# Nanobody designs against the TraM repressor

The target is TraM, a transcriptional repressor from Brucella intermedia, and the binder is a 124-residue nanobody.

Target sequence: MGREDLESLAVDALVEHRKLAAKAEALFGDLPEEQRNGSSPGGPAYLGYVKAMIAMHAQMTALSSLLGVLGYVPAVPEP

Starting nanobody: QVQLQQSGGGLVQAGGSLRLSCAASGRFIYTYSFGWFRQAPGKEREFVGGIDFLGVITTYADSVRGRFTISRDDAKATVYLQMNSLKPEDTAVYYCATRRESRYLELLADADIWGQGTQVTVSS

The site is mostly helical, drawing on target residues from Leu14 to Arg36 and from Tyr49 to Gly68, plus the loop at Gly71 to Val73. Numbering runs sequentially along each chain and follows no antibody scheme. All structures and binding changes here are computational predictions, not experimental observations. Each design edits the baseline, meaning the best design so far, and is compared with it.

1. D52G changes the binder's Asp52, a CDR2 residue that only grazes target Leu67 and Val73. Computed against the baseline, the edit is negative for binding, and we leave it behind. The variant has no reliable pose, so there are no new contacts to read. Aspartate may help shape the loop, which a flexible glycine would do poorly.

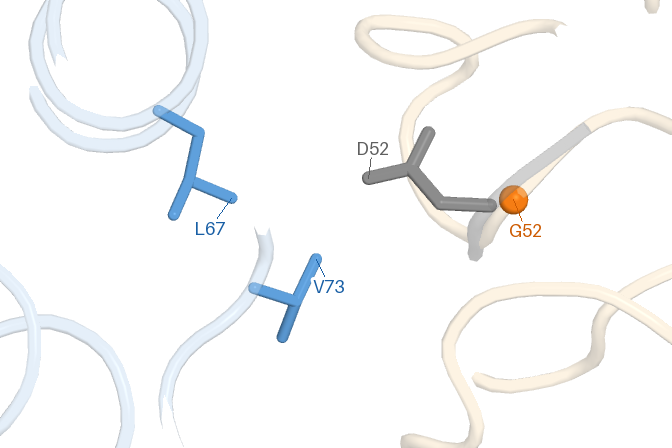
D52G near target Leu67 and Val73, with the old side chain in gray, the new one in orange and target residues in blue. Dashes in these pictures mark polar contacts in a single prediction; some don't hold up in repeat predictions, and the text doesn't count them.

2. F28Y adds a hydroxyl to the binder's Phe28 in CDR1, which lies against target Ala21, Ala24, Glu25, Phe28, Met53 and Met56. In this variant the predicted interaction is weakened, so phenylalanine stays. The complex cannot be placed with confidence. The patch is largely nonpolar and may offer neither room nor a partner for a hydroxyl.

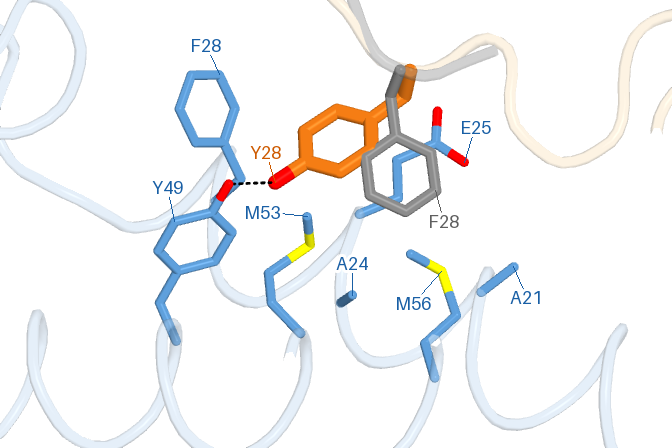
F28Y among target Ala21, Ala24, Glu25, Phe28, Tyr49, Met53 and Met56.

3. R103Y replaces the CDR3 arginine that hydrogen-bonds to the backbone of target Val73 and rests on Pro74 and Ala75. The edit has essentially no effect on predicted binding and is not adopted. Tyr103 lies against target Arg18 instead, while the binder's Tyr104 takes up Val73 and Ala75 and its Glu101 stops packing on Arg18. CDR3 seems able to trade one set of contacts for another at little cost.

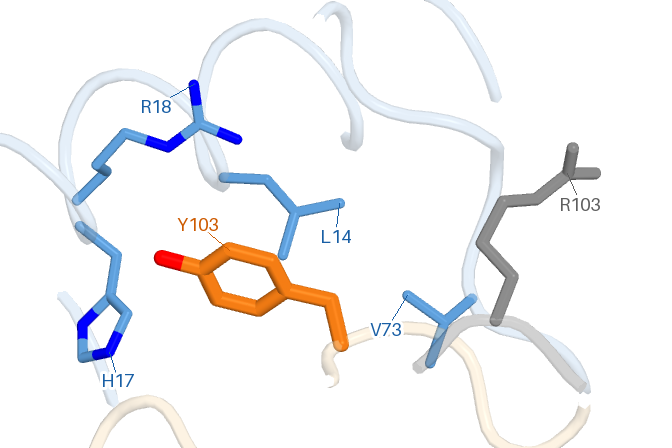
R103Y with target Leu14, His17, Arg18 and Val73, the old binder laid onto the new pose.

4. S replaces Y at CDR1 position 30 in Y30S. The binder's Tyr30 packs against target Met53, Met56, His57 and Met60, and its backbone hydrogen-bonds to His17. The computed outcome is negative for binding, and the baseline stands. No dependable pose emerges. Serine is presumably too small to cover the methionine-rich surface that the ring occupies.

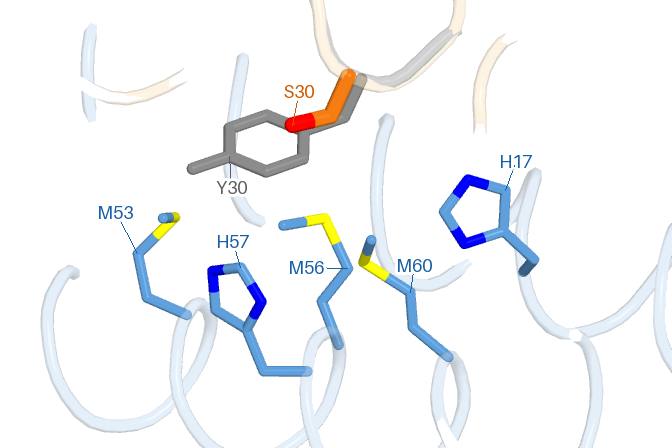
Y30S with target His17, Met53, Met56, His57 and Met60.

5. I57F puts a ring at CDR2 position 57, where isoleucine contacts only target Tyr72. In the I57F variant the modelled interaction is strengthened, and this becomes the baseline. Phe57 keeps Tyr72 and adds Leu67, Gly71 and Val73. The broader side chain probably buries more nonpolar surface where the target's helix runs into the loop.

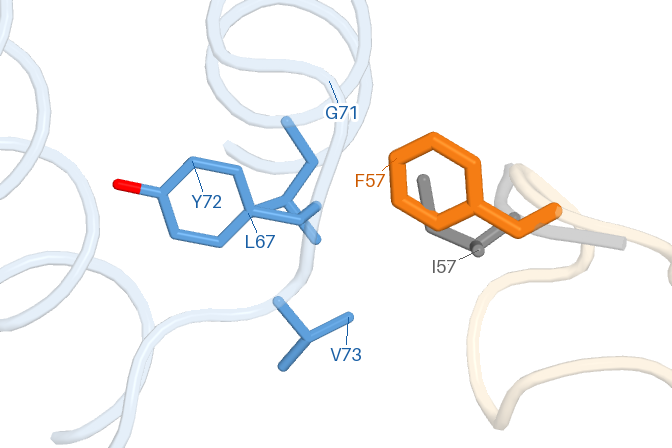
I57F beside target Leu67, Gly71, Tyr72 and Val73.

6. T31F enlarges the binder's Thr31 in CDR1, which just brushes target His17 and Ala21. The edit greatly weakens predicted binding and is dropped. Phe31 does pack against His17 and Arg18, so the contacts alone do not explain the loss. A bulky ring may crowd a spot where the two proteins already sit close.

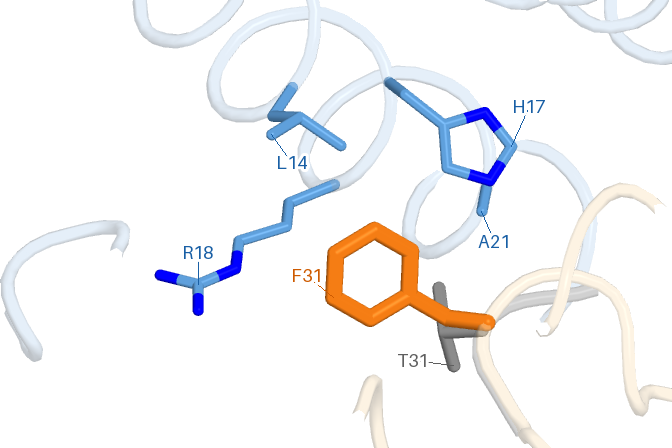
T31F facing target Leu14, His17, Arg18 and Ala21.

7. L54I moves the branch point of the binder's Leu54, which sits on target Met60 and Leu63 from CDR2. Against the baseline, the computed result is flat for binding, so leucine remains. Ile54 keeps Leu63, gives up Met60 and reaches His17, Ser64 and Leu67. An aliphatic side chain of the same size apparently serves equally well, even with different partners.

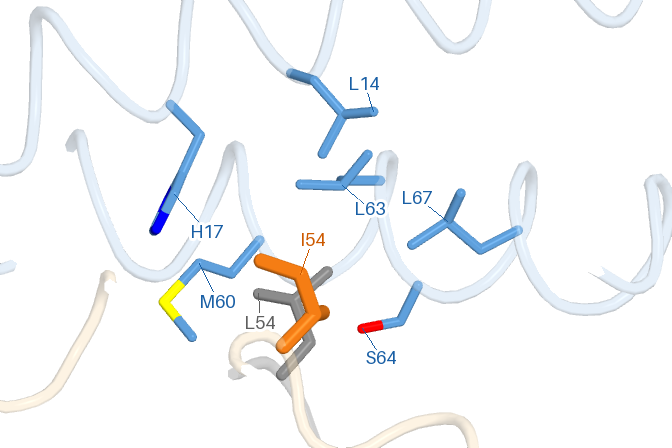
L54I among target Leu14, His17, Met60, Leu63, Ser64 and Leu67.

8. V56T swaps a methyl for a hydroxyl on the CDR2 valine that packs against target Ser64. In this variant the predicted interaction is weakened, and we keep valine. Thr56 makes only glancing contact with Ser64. The binder's Phe57 also loses Gly71 and Tyr72, and its Arg103 loses Pro74. The shapes are nearly identical, so valine's nonpolar character is probably what helps seat this end of CDR2.

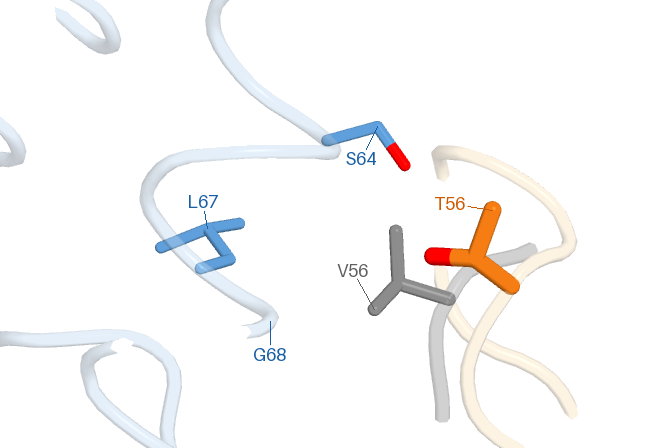
V56T next to target Ser64, Leu67 and Gly68.

9. F53H puts a smaller, more polar ring in place of the binder's Phe53, a CDR2 residue lying on target Leu14 and His17. The edit leaves predicted binding about the same and is not carried forward. His53 only skims those two residues, but the binder's Leu54 picks up His17 and its Arg100 forms a salt bridge with Glu25. These gains may offset the lost packing, or the phenyl ring may have been contributing little.

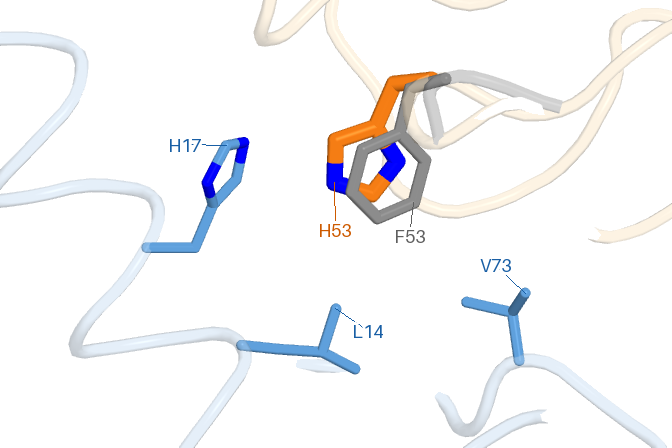
F53H with target Leu14, His17 and Val73.

10. Y30M exchanges the binder's Tyr30, with its contacts to target Met53, Met56, His57 and Met60, for a flexible nonpolar chain. The computed outcome is strongly negative for binding, so tyrosine stays. Met30 retains the backbone hydrogen bond to His17 and the packing on Met56 and Met60, but loses Met53 and His57. Taken with serine, this suggests that the position needs the breadth of a ring, and that hydrophobicity and the backbone bond are not enough.

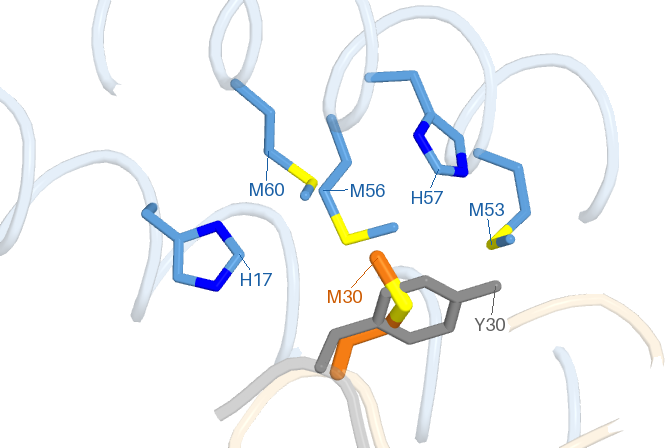
Y30M with target His17, Met53, Met56, His57 and Met60.

11. E101V removes the charge from the CDR3 glutamate that packs against target Arg18 and forms a salt bridge with it. In the E101V variant the modelled interaction is weakened, and the edit is set aside. Val101 hardly reaches Arg18. The binder's Arg103 loses its hydrogen bond to Val73 and its contact with Pro74, and the two Phe28 residues, binder and target, separate. A salt bridge from binder Arg100 to target Glu25 appears but does not make up the difference. The Arg18 pairing probably helps position CDR3.

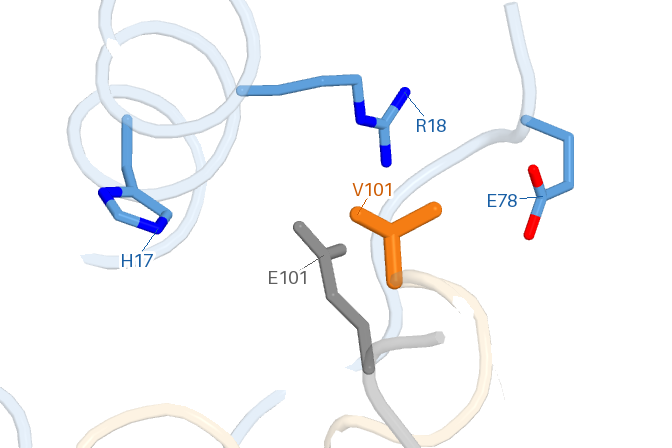
E101V with target His17, Arg18 and Glu78.

12. D52W places the largest side chain at the binder's Asp52, which in this baseline only grazes target Val73. The edit sharply weakens predicted binding, and aspartate is retained. Trp52 packs against Leu14, Leu67 and Val73, an apparent gain that does not account for the result. Since glycine also fares worse, aspartate may matter chiefly for the conformation of CDR2, with tryptophan adding a crowding problem.

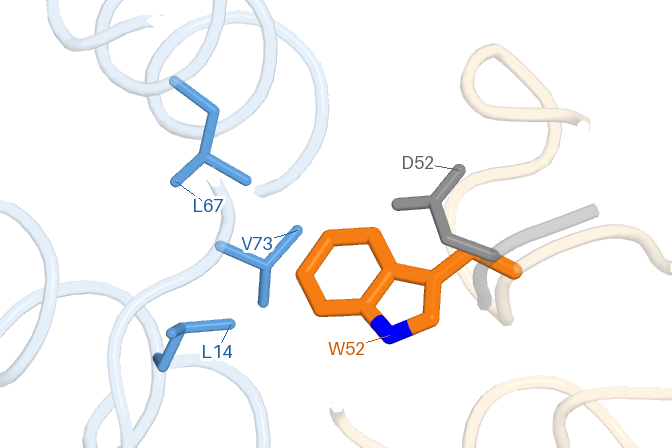
D52W with target Leu14, Leu67 and Val73.

13. L54F brings an aromatic ring to the binder's Leu54, over target Met60 and Leu63. Computed against the baseline, it is strongly negative for binding and goes no further. The prediction settles on no trustworthy pose. With isoleucine tolerated, the likely reading is that this space fits a leucine-sized side chain but not a larger, rigid ring.

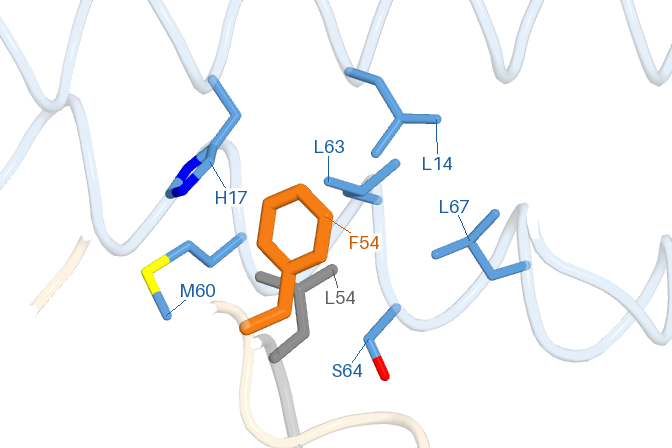
L54F among target Leu14, His17, Met60, Leu63, Ser64 and Leu67.

14. F53L makes the binder's Phe53, which contacts target Leu14 and His17, smaller and aliphatic. In this variant the predicted interaction is strengthened, and the baseline now carries I57F+F53L. Leu53 packs on Leu14 alone. The binder's Asp52 settles against Val73, while its Arg103 lets go of Pro74 and Ala75. Leucine may keep the useful nonpolar contact while letting CDR2 sit more comfortably, whereas histidine trims the bulk but largely loses that contact.

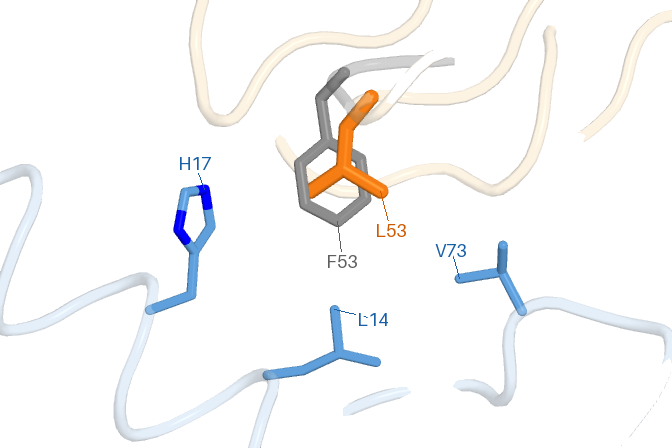
F53L with target Leu14, His17 and Val73.

15. T31F is now made on the I57F+F53L baseline, where the binder's Thr31 lightly touches target His17, Arg18 and Ala21. The edit weakens predicted binding, and threonine stays. Phe31 again packs on His17 and Arg18, while the binder's Leu54 gains His17 and its Arg103 recovers Pro74 and Ala75. The added contacts do not explain the outcome, but a penalty in both backgrounds suggests the ring itself fits poorly.

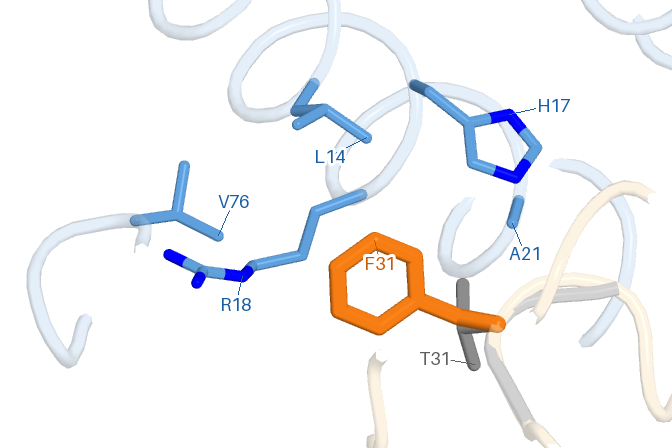
T31F with target Leu14, His17, Arg18, Ala21 and Val76.

16. L53D puts a negative charge at the binder's Leu53, which rests on target Leu14. The computed outcome is strongly negative for binding, so leucine is kept. No convincing pose is found. Phenylalanine, histidine and leucine are all accommodated here, so the trouble is probably the cost of taking a carboxylate out of water and setting it against a nonpolar side chain.

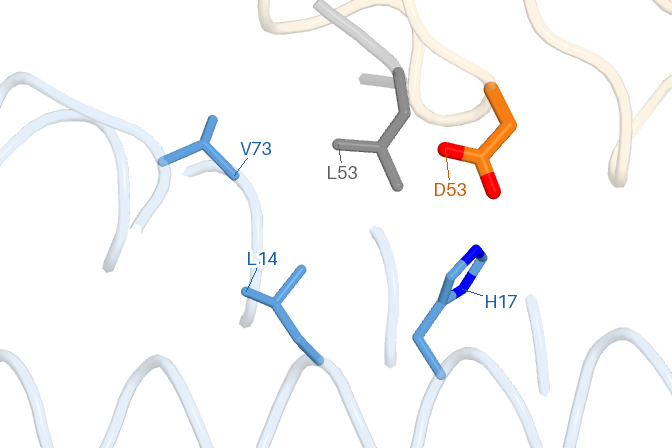
L53D with target Leu14, His17 and Val73.

The best design overall is I57F+F53L. It is predicted to bind far better than the starting nanobody, with moderate confidence in the modelled interface.

Final nanobody: QVQLQQSGGGLVQAGGSLRLSCAASGRFIYTYSFGWFRQAPGKEREFVGGIDLLGVFTTYADSVRGRFTISRDDAKATVYLQMNSLKPEDTAVYYCATRRESRYLELLADADIWGQGTQVTVSS

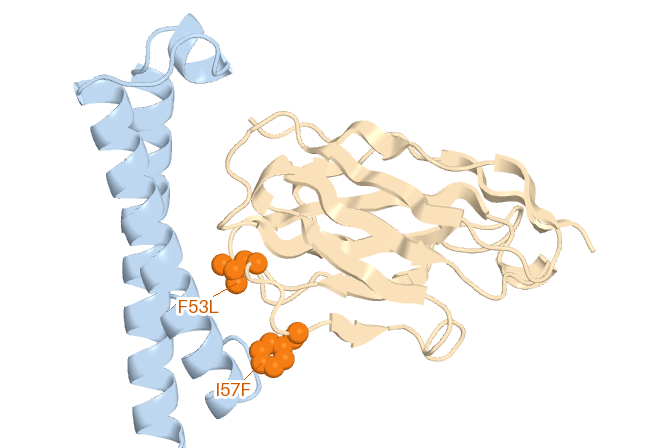
The whole final complex, with the target in pale blue, the binder in pale orange and the I57F and F53L side chains as orange spheres.

The predictions favor a largely nonpolar interface with side chains sized to each spot. In CDR1, that means phenylalanine at 28 against target Ala24, Phe28, Tyr49 and Met53, and tyrosine at 30 across Met53, Met56, His57 and Met60. In CDR2, they favor leucine at 53 on target Leu14, leucine or isoleucine at 54 near Leu63, valine at 56 on Ser64, and phenylalanine at 57 spanning Leu67 and the Gly71 to Val73 loop. Binder Asp52 is worth keeping despite its modest contact. In CDR3, Glu101 supplies the favored charge partner for target Arg18, while position 103 accepts arginine or tyrosine.

The predictions argue against large rings at binder positions 31, 52 and 54, an added hydroxyl at 28 or 56, a negative charge at 53, and giving up the ring at 30 or the acid at 52 or 101. Extra contacts alone are a poor guide: of the edits that put a ring in place of a non-aromatic side chain, only the one at 57 improves predicted binding.